# Shaping a minibinder for bis(5'-nucleosyl)-tetraphosphatase

The target is the enzyme bis(5'-nucleosyl)-tetraphosphatase (symmetrical): MKIEEAQSTIREMLPDKRYRHSLGVSETAGKLAARFGADVDKARLAGMLHDIVKYFPDKKLRQLIEQHPDISNEYLLYSNNLWHAPAGAAYVEQTLGVKDRDILNAITYHTTGKKDMTRLEKIIFLADYIEPGRDFPGVEDVRKAAENSLDEAVFEELLRTITHLLDQHQRVYPDTFFAYNDLVGSQNNQ

The starting design is an 87-residue minibinder: DAELQRQVAEAEAYLEFLVREAAKLSGEAKKAFVRKVFATPRYQRLEAFLRQMDQSKVSKKTLDKLFNLVETLYDARPPGNGGKYKR

The predicted pose of the binder on its target:
Amino acid sequence: MKIEEAQSTIREMLPDKRYRHSLGVSETAGKLAARFGADVDKARLAGMLHDIVKYFPDKKLRQLIEQHPDISNEYLLYSNNLWHAPAGAAYVEQTLGVKDRDILNAITYHTTGKKDMTRLEKIIFLADYIEPGRDFPGVEDVRKAAENSLDEAVFEELLRTITHLLDQHQRVYPDTFFAYNDLVGSQNNQ
Amino acid sequence: DAELQRQVAEAEAYLEFLVREAAKLSGEAKKAFVRKVFATPRYQRLEAFLRQMDQSKVSKKTLDKLFNLVETLYDARPPGNGGKYKR
Repeated sequence: MKIEEAQSTIREMLPDKRYRHSLGVSETAGKLAARFGADVDKARLAGMLHDIVKYFPDKKLRQLIEQHPDISNEYLLYSNNLWHAPAGAAYVEQTLGVKDRDILNAITYHTTGKKDMTRLEKIIFLADYIEPGRDFPGVEDVRKAAENSLDEAVFEELLRTITHLLDQHQRVYPDTFFAYNDLVGSQNNQ
Repeated sequence: DAELQRQVAEAEAYLEFLVREAAKLSGEAKKAFVRKVFATPRYQRLEAFLRQMDQSKVSKKTLDKLFNLVETLYDARPPGNGGKYKR
């Protein structure tokens, strides 16, 4: 699937604010891939498609997760705000015909992270957080870390995400803790 | 059907109202307003409706407007409103 085809597809499927966010993530992911030595075209495509099913009804998101043999049903025990990432990968694979596992996994894990993330998975996870349209407290610190170290930036994102979820007394999907445990210490002691 | 269109019109009007009220505020006052709104049963029922409704019976223009209004409120929420876990 070419990037222009993906852009046209999400233009039809997403409201304008989410469409513009997806453009920002695609561009940011491409820049991060060039900086840190990952496949730029895969990064741009995964970033473009990462939120494609964001506004599907819950019933459809649930069906995409339940019917895919490789997606854990455990997601369904957590906030339905997590469902679009794995459901989106299923949709992109089954309906759009994208079969590249690197791209599909980068979409699947873009909200939670996972144990042993690839460089591409880290890039999409980070790009979703730091793309230029984001304007929340602390984002500039993560952008600054991303100038020099992918792992430091991803760790900072994980730390802020987990801290926020704990402050809100919300469930933390296990993979987010696994990602945190993989990267703890990346900023000072290696 | 008429009931769905009535519910959609009510959701749209309430979201427009909430966005207008939030736009009158800044800084901590806006965050506090949005936090209070998200905790109300009325907003929670509206969000559940949007996640469960039959989208095939609602125009693309209306869906886009509803979801853009929701995105605007999410952007205004308190410190945890960054793309921490989702957006």

Nothing here has been measured in a lab: every structure and every effect on binding is computed.

The site has three parts. The binder's third helix and the following loop meet target Pro57, Asp58 and Asn80. Its fourth helix lies along target Pro15, Lys17, Arg18 and Tyr55. Its C-terminal tail reaches target Leu82, Tyr129 and Leu165. Each variant is made from the incumbent, the best design so far.

## 1. R51L, D64M, N68V, G83M

Binder Arg51 forms a salt bridge with target Asp58 and hydrogen bonds to target Asn80 and Asn81. Binder Asn68 bonds to the target backbone at Asp16 and Lys17, Asp64 grazes target Pro15, and Gly83 has no lasting partner.

The variant comes out far behind in the prediction. The model cannot place it reliably, plausibly because leucine and valine cannot replace those polar bonds, though no mutation is isolated.

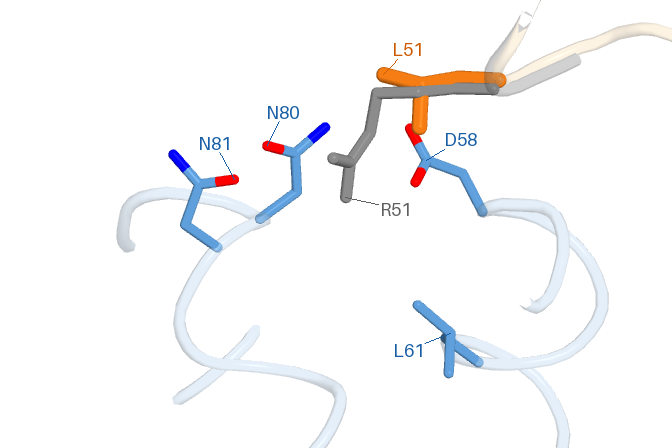
R51L laid onto the earlier pose, with the old side chain gray, the new one orange, and target Asp58, Leu61, Asn80 and Asn81 blue. Dashes in these pictures mark polar contacts in a single prediction; the discussion ignores those that don't recur across predictions.

## 2. Q55K

Binder Gln55, in the loop after helix 3, rests on target Pro57 and hydrogen bonds to the backbone of target Tyr55.

With lysine, the design is expected to be a much weaker binder. No dependable pose emerges, which suggests this spot suits a neutral amide better than a long, charged side chain.

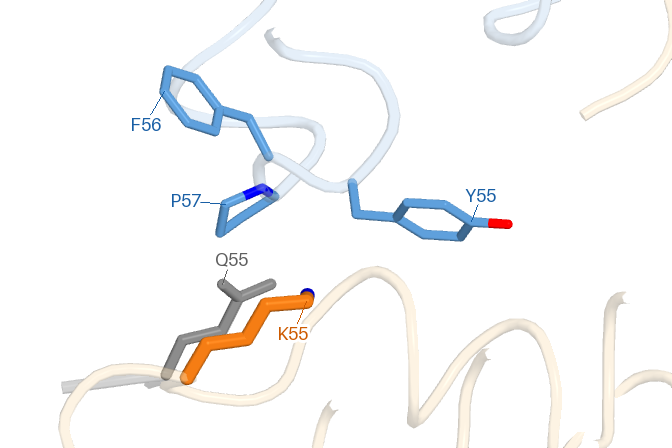
Q55K beside target Tyr55, Phe56 and Pro57.

## 3. F38R, Q52N, T72D, K86D

Binder Phe38 and Gln52 have no regular target contact. Thr72, on helix 4, brushes target Lys17, and the tail's Lys86 brushes target Lys54 and Asn81.

The prediction is about level, so the starting design stays. Asp72 gains a salt bridge with target Lys17, which may add little or be offset by the other mutations.

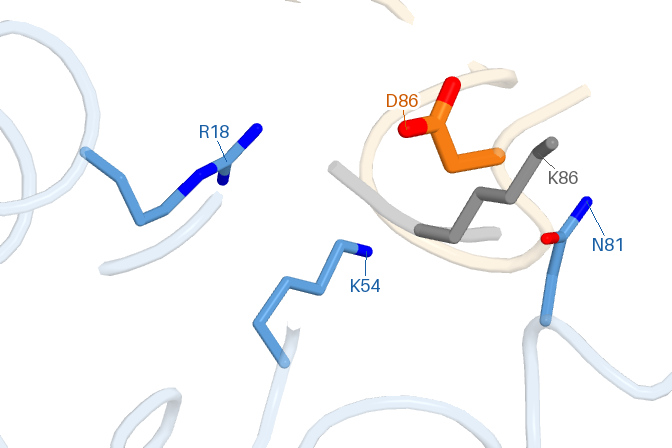
K86D with target Arg18, Lys54 and Asn81.

## 4. K86E

Binder Lys86, only lightly touching target Lys54 and Asn81, now changes alone.

This variant comes out ahead in the prediction and becomes the incumbent. Glu86 hydrogen bonds to target His164, as does the backbone of binder Gly83, while binder Lys84 and Arg87 settle against target Glu157 and Phe136, respectively. Reach may matter as well as charge, since the shorter aspartate in variant 3 makes no such bond.

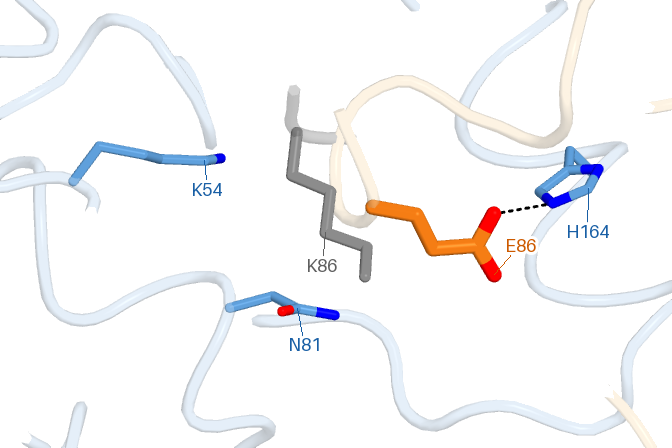
K86E with target Lys54, Asn81 and His164.

## 5. E71T

On helix 4, binder Glu71 forms a salt bridge with target Arg18, lies against target Lys17 and Tyr55, and hydrogen bonds to that tyrosine.

By the model, the threonine version is far less likely to bind. It keeps the hydrogen bond and the Lys17 contact but loses the salt bridge and the packing against Tyr55. The missing negative charge is the likely cause.

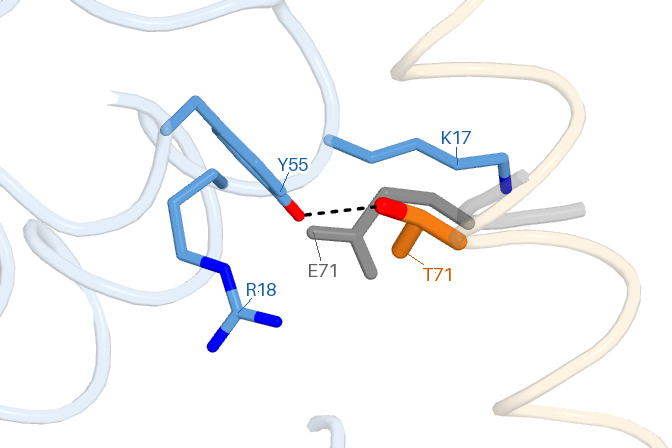
E71T facing target Lys17, Arg18 and Tyr55.

## 6. G80P

Gly80, in the binder's tail, only skims target Pro137.

The variant is expected to be a stronger binder, and G80P joins K86E in the incumbent. Pro80 sits against target His164, while neighboring binder Asn81 gains contact with target Arg160 and His164 and bonds through its backbone to target Tyr129. Proline probably helps by adding a nonpolar surface and restricting a flexible tail.

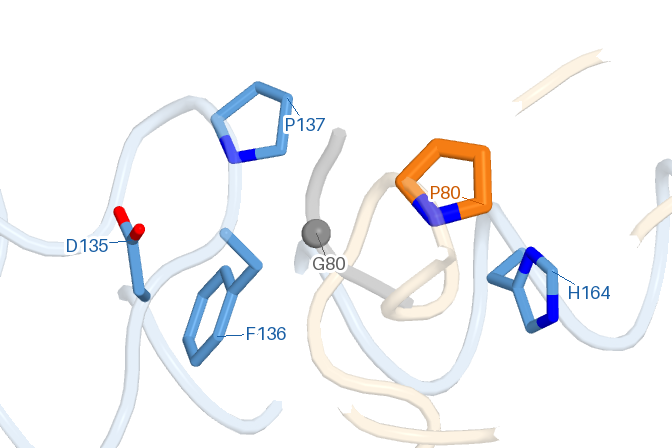
G80P among target Asp135, Phe136, Pro137 and His164.

## 7. R51Q, Q55A, E71R, R87E

Binder Arg51 and Glu71 pair with target Asp58 and Arg18, and Gln55 holds the target backbone. The binder's terminal Arg87 bonds through its backbone to target Arg18 and Lys54, while sitting near the like charges of target Arg18 and Arg134.

The combination falls far behind in the prediction, with no trustworthy pose. R87E might relieve repulsion, but the other mutations remove salt-bridging and hydrogen-bonding groups, and E71R would put a positive charge beside target Arg18.

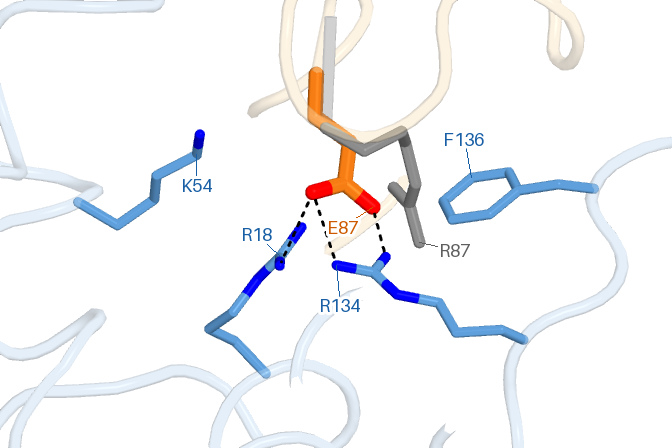
R87E with target Arg18, Lys54, Arg134 and Phe136.

## 8. R51E, P78V, K84G, Y85R

Binder Arg51 pairs with target Asp58, and Pro78 leans on target Phe136. Farther along the tail, Lys84 forms salt bridges with target Asp128 and Glu157. Tyr85 nestles among target Leu82, Thr112, Thr161 and Leu165, hydrogen bonding to target Thr176 and the Tyr173 backbone.

A much weaker binder is expected. The pose shifts, Gly84 and Arg85 hardly reach the target, and Glu51 faces the like charge of Asp58. Both repulsion and lost tail anchors probably contribute.

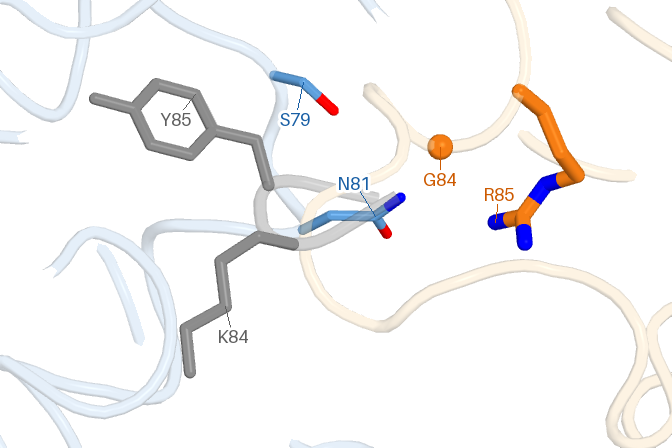
Y85R and K84G near target Ser79 and Asn81, with the old binder laid onto the new pose.

## 9. K31R

Lys31, on the binder's second helix, makes no consistent contact with the target.

The model finds this variant about as likely to bind, and the incumbent stays. Arg31 finds no partner either, so exchanging one positive side chain for another seems to matter little here.

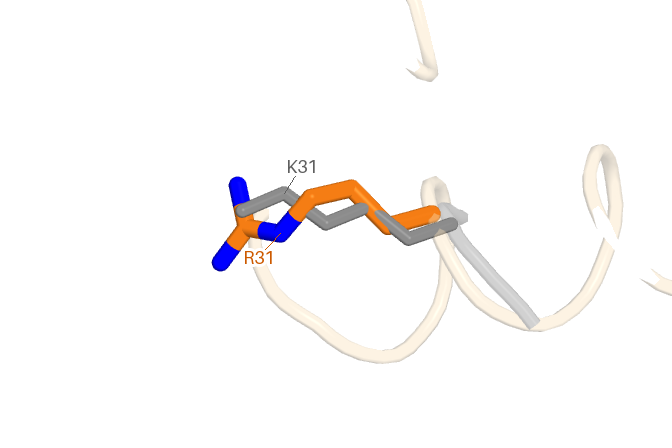
K31R, with no target residue near enough to draw.

## 10. N81V

Binder Asn81 touches target Arg160 and His164. It hydrogen bonds to the Arg160 backbone and, through its own backbone, to target Tyr129.

Valine leaves the design behind in the prediction. It contacts target Pro137 and Arg160, but the hydrogen bonds disappear, and binder Lys84 and Tyr85 each lose some contact. A polar residue here may help arrange the rest of the tail.

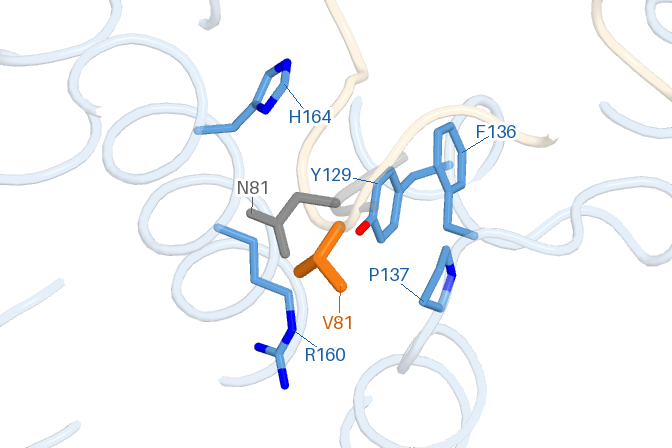
N81V among target Tyr129, Pro137, Arg160 and His164.

## 11. M53Q, E71D, D75M, Y85Q

Binder Met53 grazes target Pro57, and Glu71 and Asp75 pair with target Arg18 and Lys17. Binder Tyr85 fills the pocket by target Leu82 and Leu165.

Binding is far less likely, by the model. The pose shifts, and Asp71 keeps its salt bridge while Met75 cannot form one. Gln85 leaves the pocket, making the lost aromatic ring a reasonable suspect, though it is not tested alone.

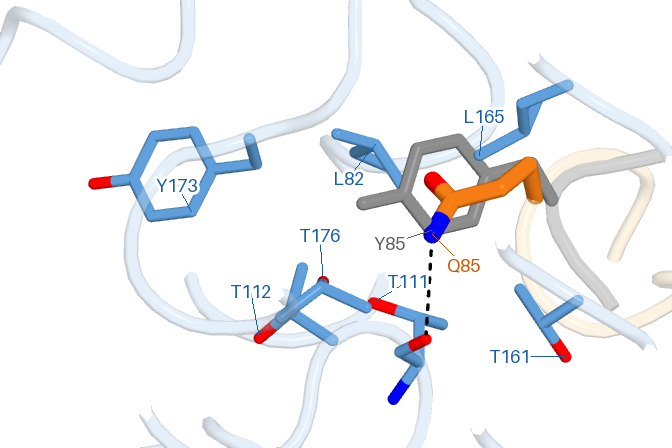
Y85Q with target Leu82, Thr112, Leu165, Tyr173 and Thr176.

## 12. K60R

Binder Lys60, on helix 4, lies against target Glu12 and hydrogen bonds to its backbone.

Predicted binding is essentially unchanged, and the mutation is not kept. Arg60 loses the packing but preserves the bond, suggesting that either long donor can serve.

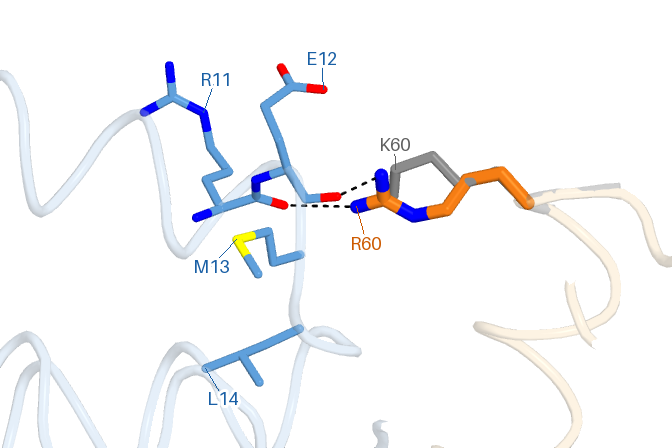
K60R beside target Arg11, Glu12, Met13 and Leu14.

## 13. R51H, P80F, N81D, G82Y

Binder Arg51 pairs with target Asp58. In the tail, Pro80 and Asn81 meet target His164, and Gly82 skims target Tyr129 and Phe136.

The prediction puts this variant far behind. It adopts a different pose, with Tyr82 taking up target Leu82, Leu165 and Thr176, the partners of binder Tyr85 in the incumbent. His51 lacks the salt bridge. The new aromatic contacts apparently cannot repay what is disrupted.

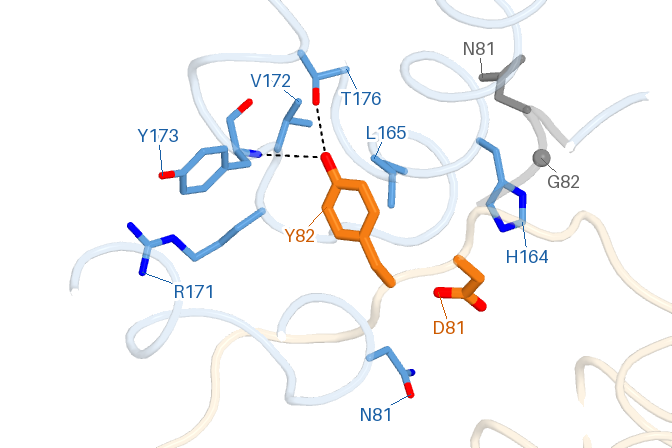
G82Y and N81D near target His164, Leu165, Tyr173 and Thr176, with the old binder laid onto the new pose.

## 14. K31R, K61E, P78A, P79S

Binder Lys31 and Lys61 have no stable target partners. At the base of the tail, Pro78 rests on target Phe136, which Pro79 only brushes.

This variant is more likely to bind, by the model, and all four mutations enter the incumbent. Arg31 now reaches target Pro137, Ala78 keeps the Phe136 contact, Ser79 stays marginal and Glu61 remains free. The backbones of binder Pro80 and Gly82 bond to target Tyr129 and Arg134, respectively, while binder Asn81 and Glu86 give up their bonds to target Tyr129 and His164.

Removing two prolines may let the tail settle differently. No single mutation can take the credit, and K31R alone makes no evident difference.

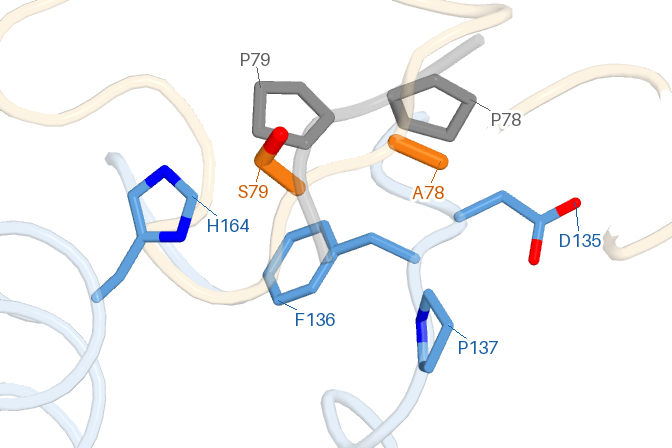
P78A and P79S with target Asp135, Phe136, Pro137 and His164.

## 15. E86D

Binder Glu86 now bonds to target Lys54 through its own backbone.

Aspartate ties in the prediction, so glutamate stays. The same bond survives, and side-chain length probably matters little now that this position no longer bonds to target His164.

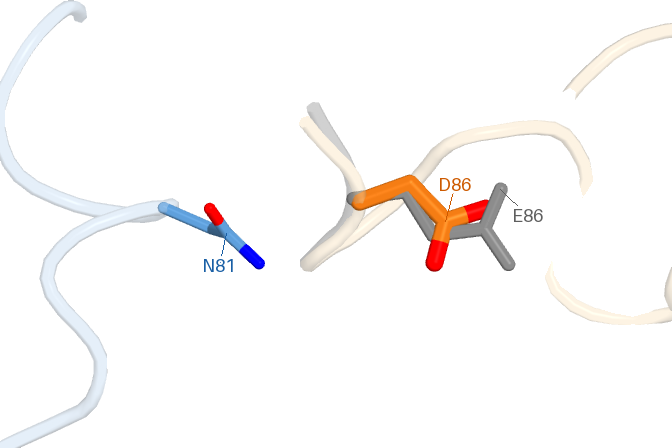
E86D beside target Asn81.

## 16. E71D

Binder Glu71 lies against target Lys17, Arg18 and Tyr55, with a salt bridge to the arginine and a hydrogen bond to the tyrosine.

The shorter acid is expected to bind about equally well, and the incumbent is retained. Asp71 sheds some packing but keeps both polar interactions. Set beside E71T, this suggests that charge counts for more than length.

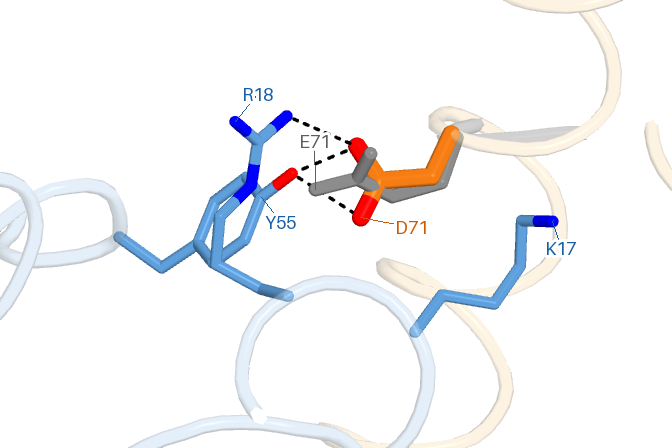
E71D facing target Lys17, Arg18 and Tyr55.

## 17. Q55Y, F67W, A78Y, G82F

Binder Gln55 bonds to the backbone of target Tyr55, and Phe67 covers that tyrosine and target Pro15. In the tail, Ala78 touches target Phe136, and the Gly82 backbone bonds to target Arg134.

The result is expected to be a far weaker binder. All four new rings find contacts, but position 55 loses its hydrogen bond, and Phe82 bonds to target Tyr129 while binder Pro80 stops doing so. Added bulk may disturb the fit, although the contacts do not fully explain so large a drop.

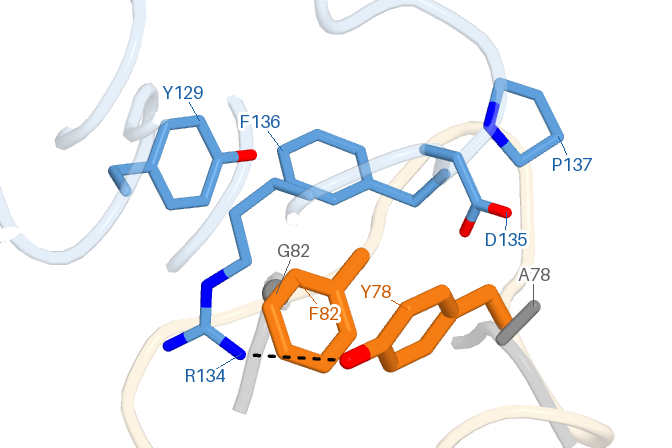
G82F and A78Y near target Tyr129, Arg134 and Phe136, with the old binder laid onto the new pose.

## 18. Q55K

This mutation returns on the current incumbent, where binder Gln55 still holds target Pro57 and the backbone of target Tyr55.

It comes out behind in the prediction, though by less than in variant 2. Lys55 only grazes those residues and loses the hydrogen bond. The remodeled tail may help the binder stay in place despite that loss.

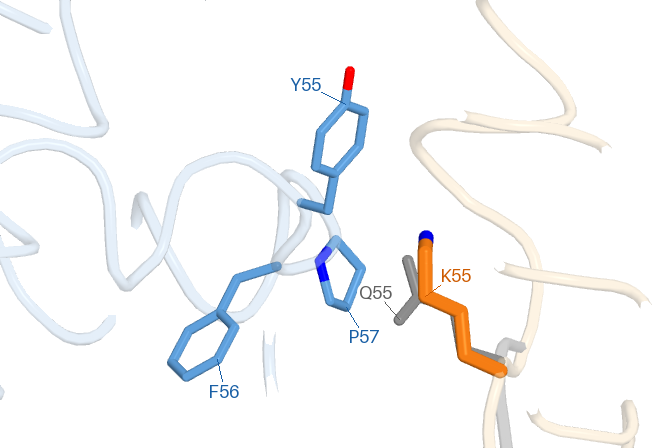
Q55K with target Tyr55, Phe56 and Pro57.

## What this target wants

The best design is variant 14: DAELQRQVAEAEAYLEFLVREAAKLSGEAKRAFVRKVFATPRYQRLEAFLRQMDQSKVSKETLDKLFNLVETLYDARASPNGGKYER

It carries K31R, K61E, P78A, P79S, G80P and K86E. It comes out far ahead of the start in the prediction, with a confidently modeled interface.

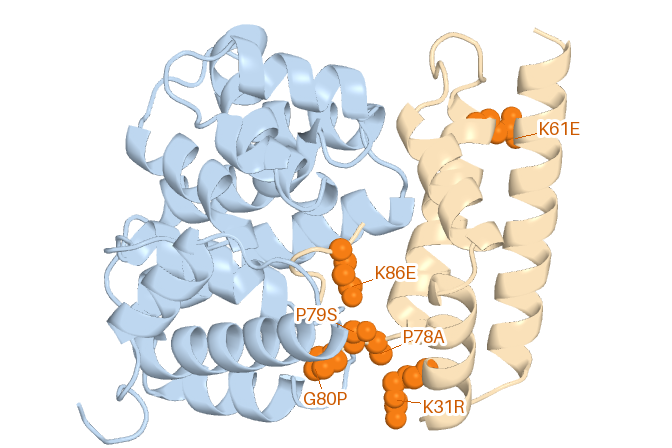
The final complex, with the target pale blue, the binder pale orange and side chains that differ from the start as orange spheres.

Around the binder's helices, the predictions favor matched charges and specific hydrogen bonds. The clearest cases are an acid of either length at 71, facing target Arg18, and glutamine at 55, bonding to the target backbone. Arginine at 51 suits target Asp58, though it is only changed alongside other residues. Binder Phe67, Asn68, Asp75 and a lysine or arginine at 60 complete this surface.

In the tail, the predictions favor proline at 80 against target His164 and asparagine over valine at 81. Glutamate beats lysine at 86, and aspartate does as well in the final setting. Combined mutations also point, less firmly, to small residues at 78 and 82, lysine at 84 for target Asp128 and Glu157, and tyrosine at 85 for the pocket by target Leu82 and Leu165.

The predictions argue against losing the negative charge at 71 or placing lysine at 55. They also disfavor combinations that replace binder Arg51 or Tyr85, or that crowd the tail with extra aromatic rings.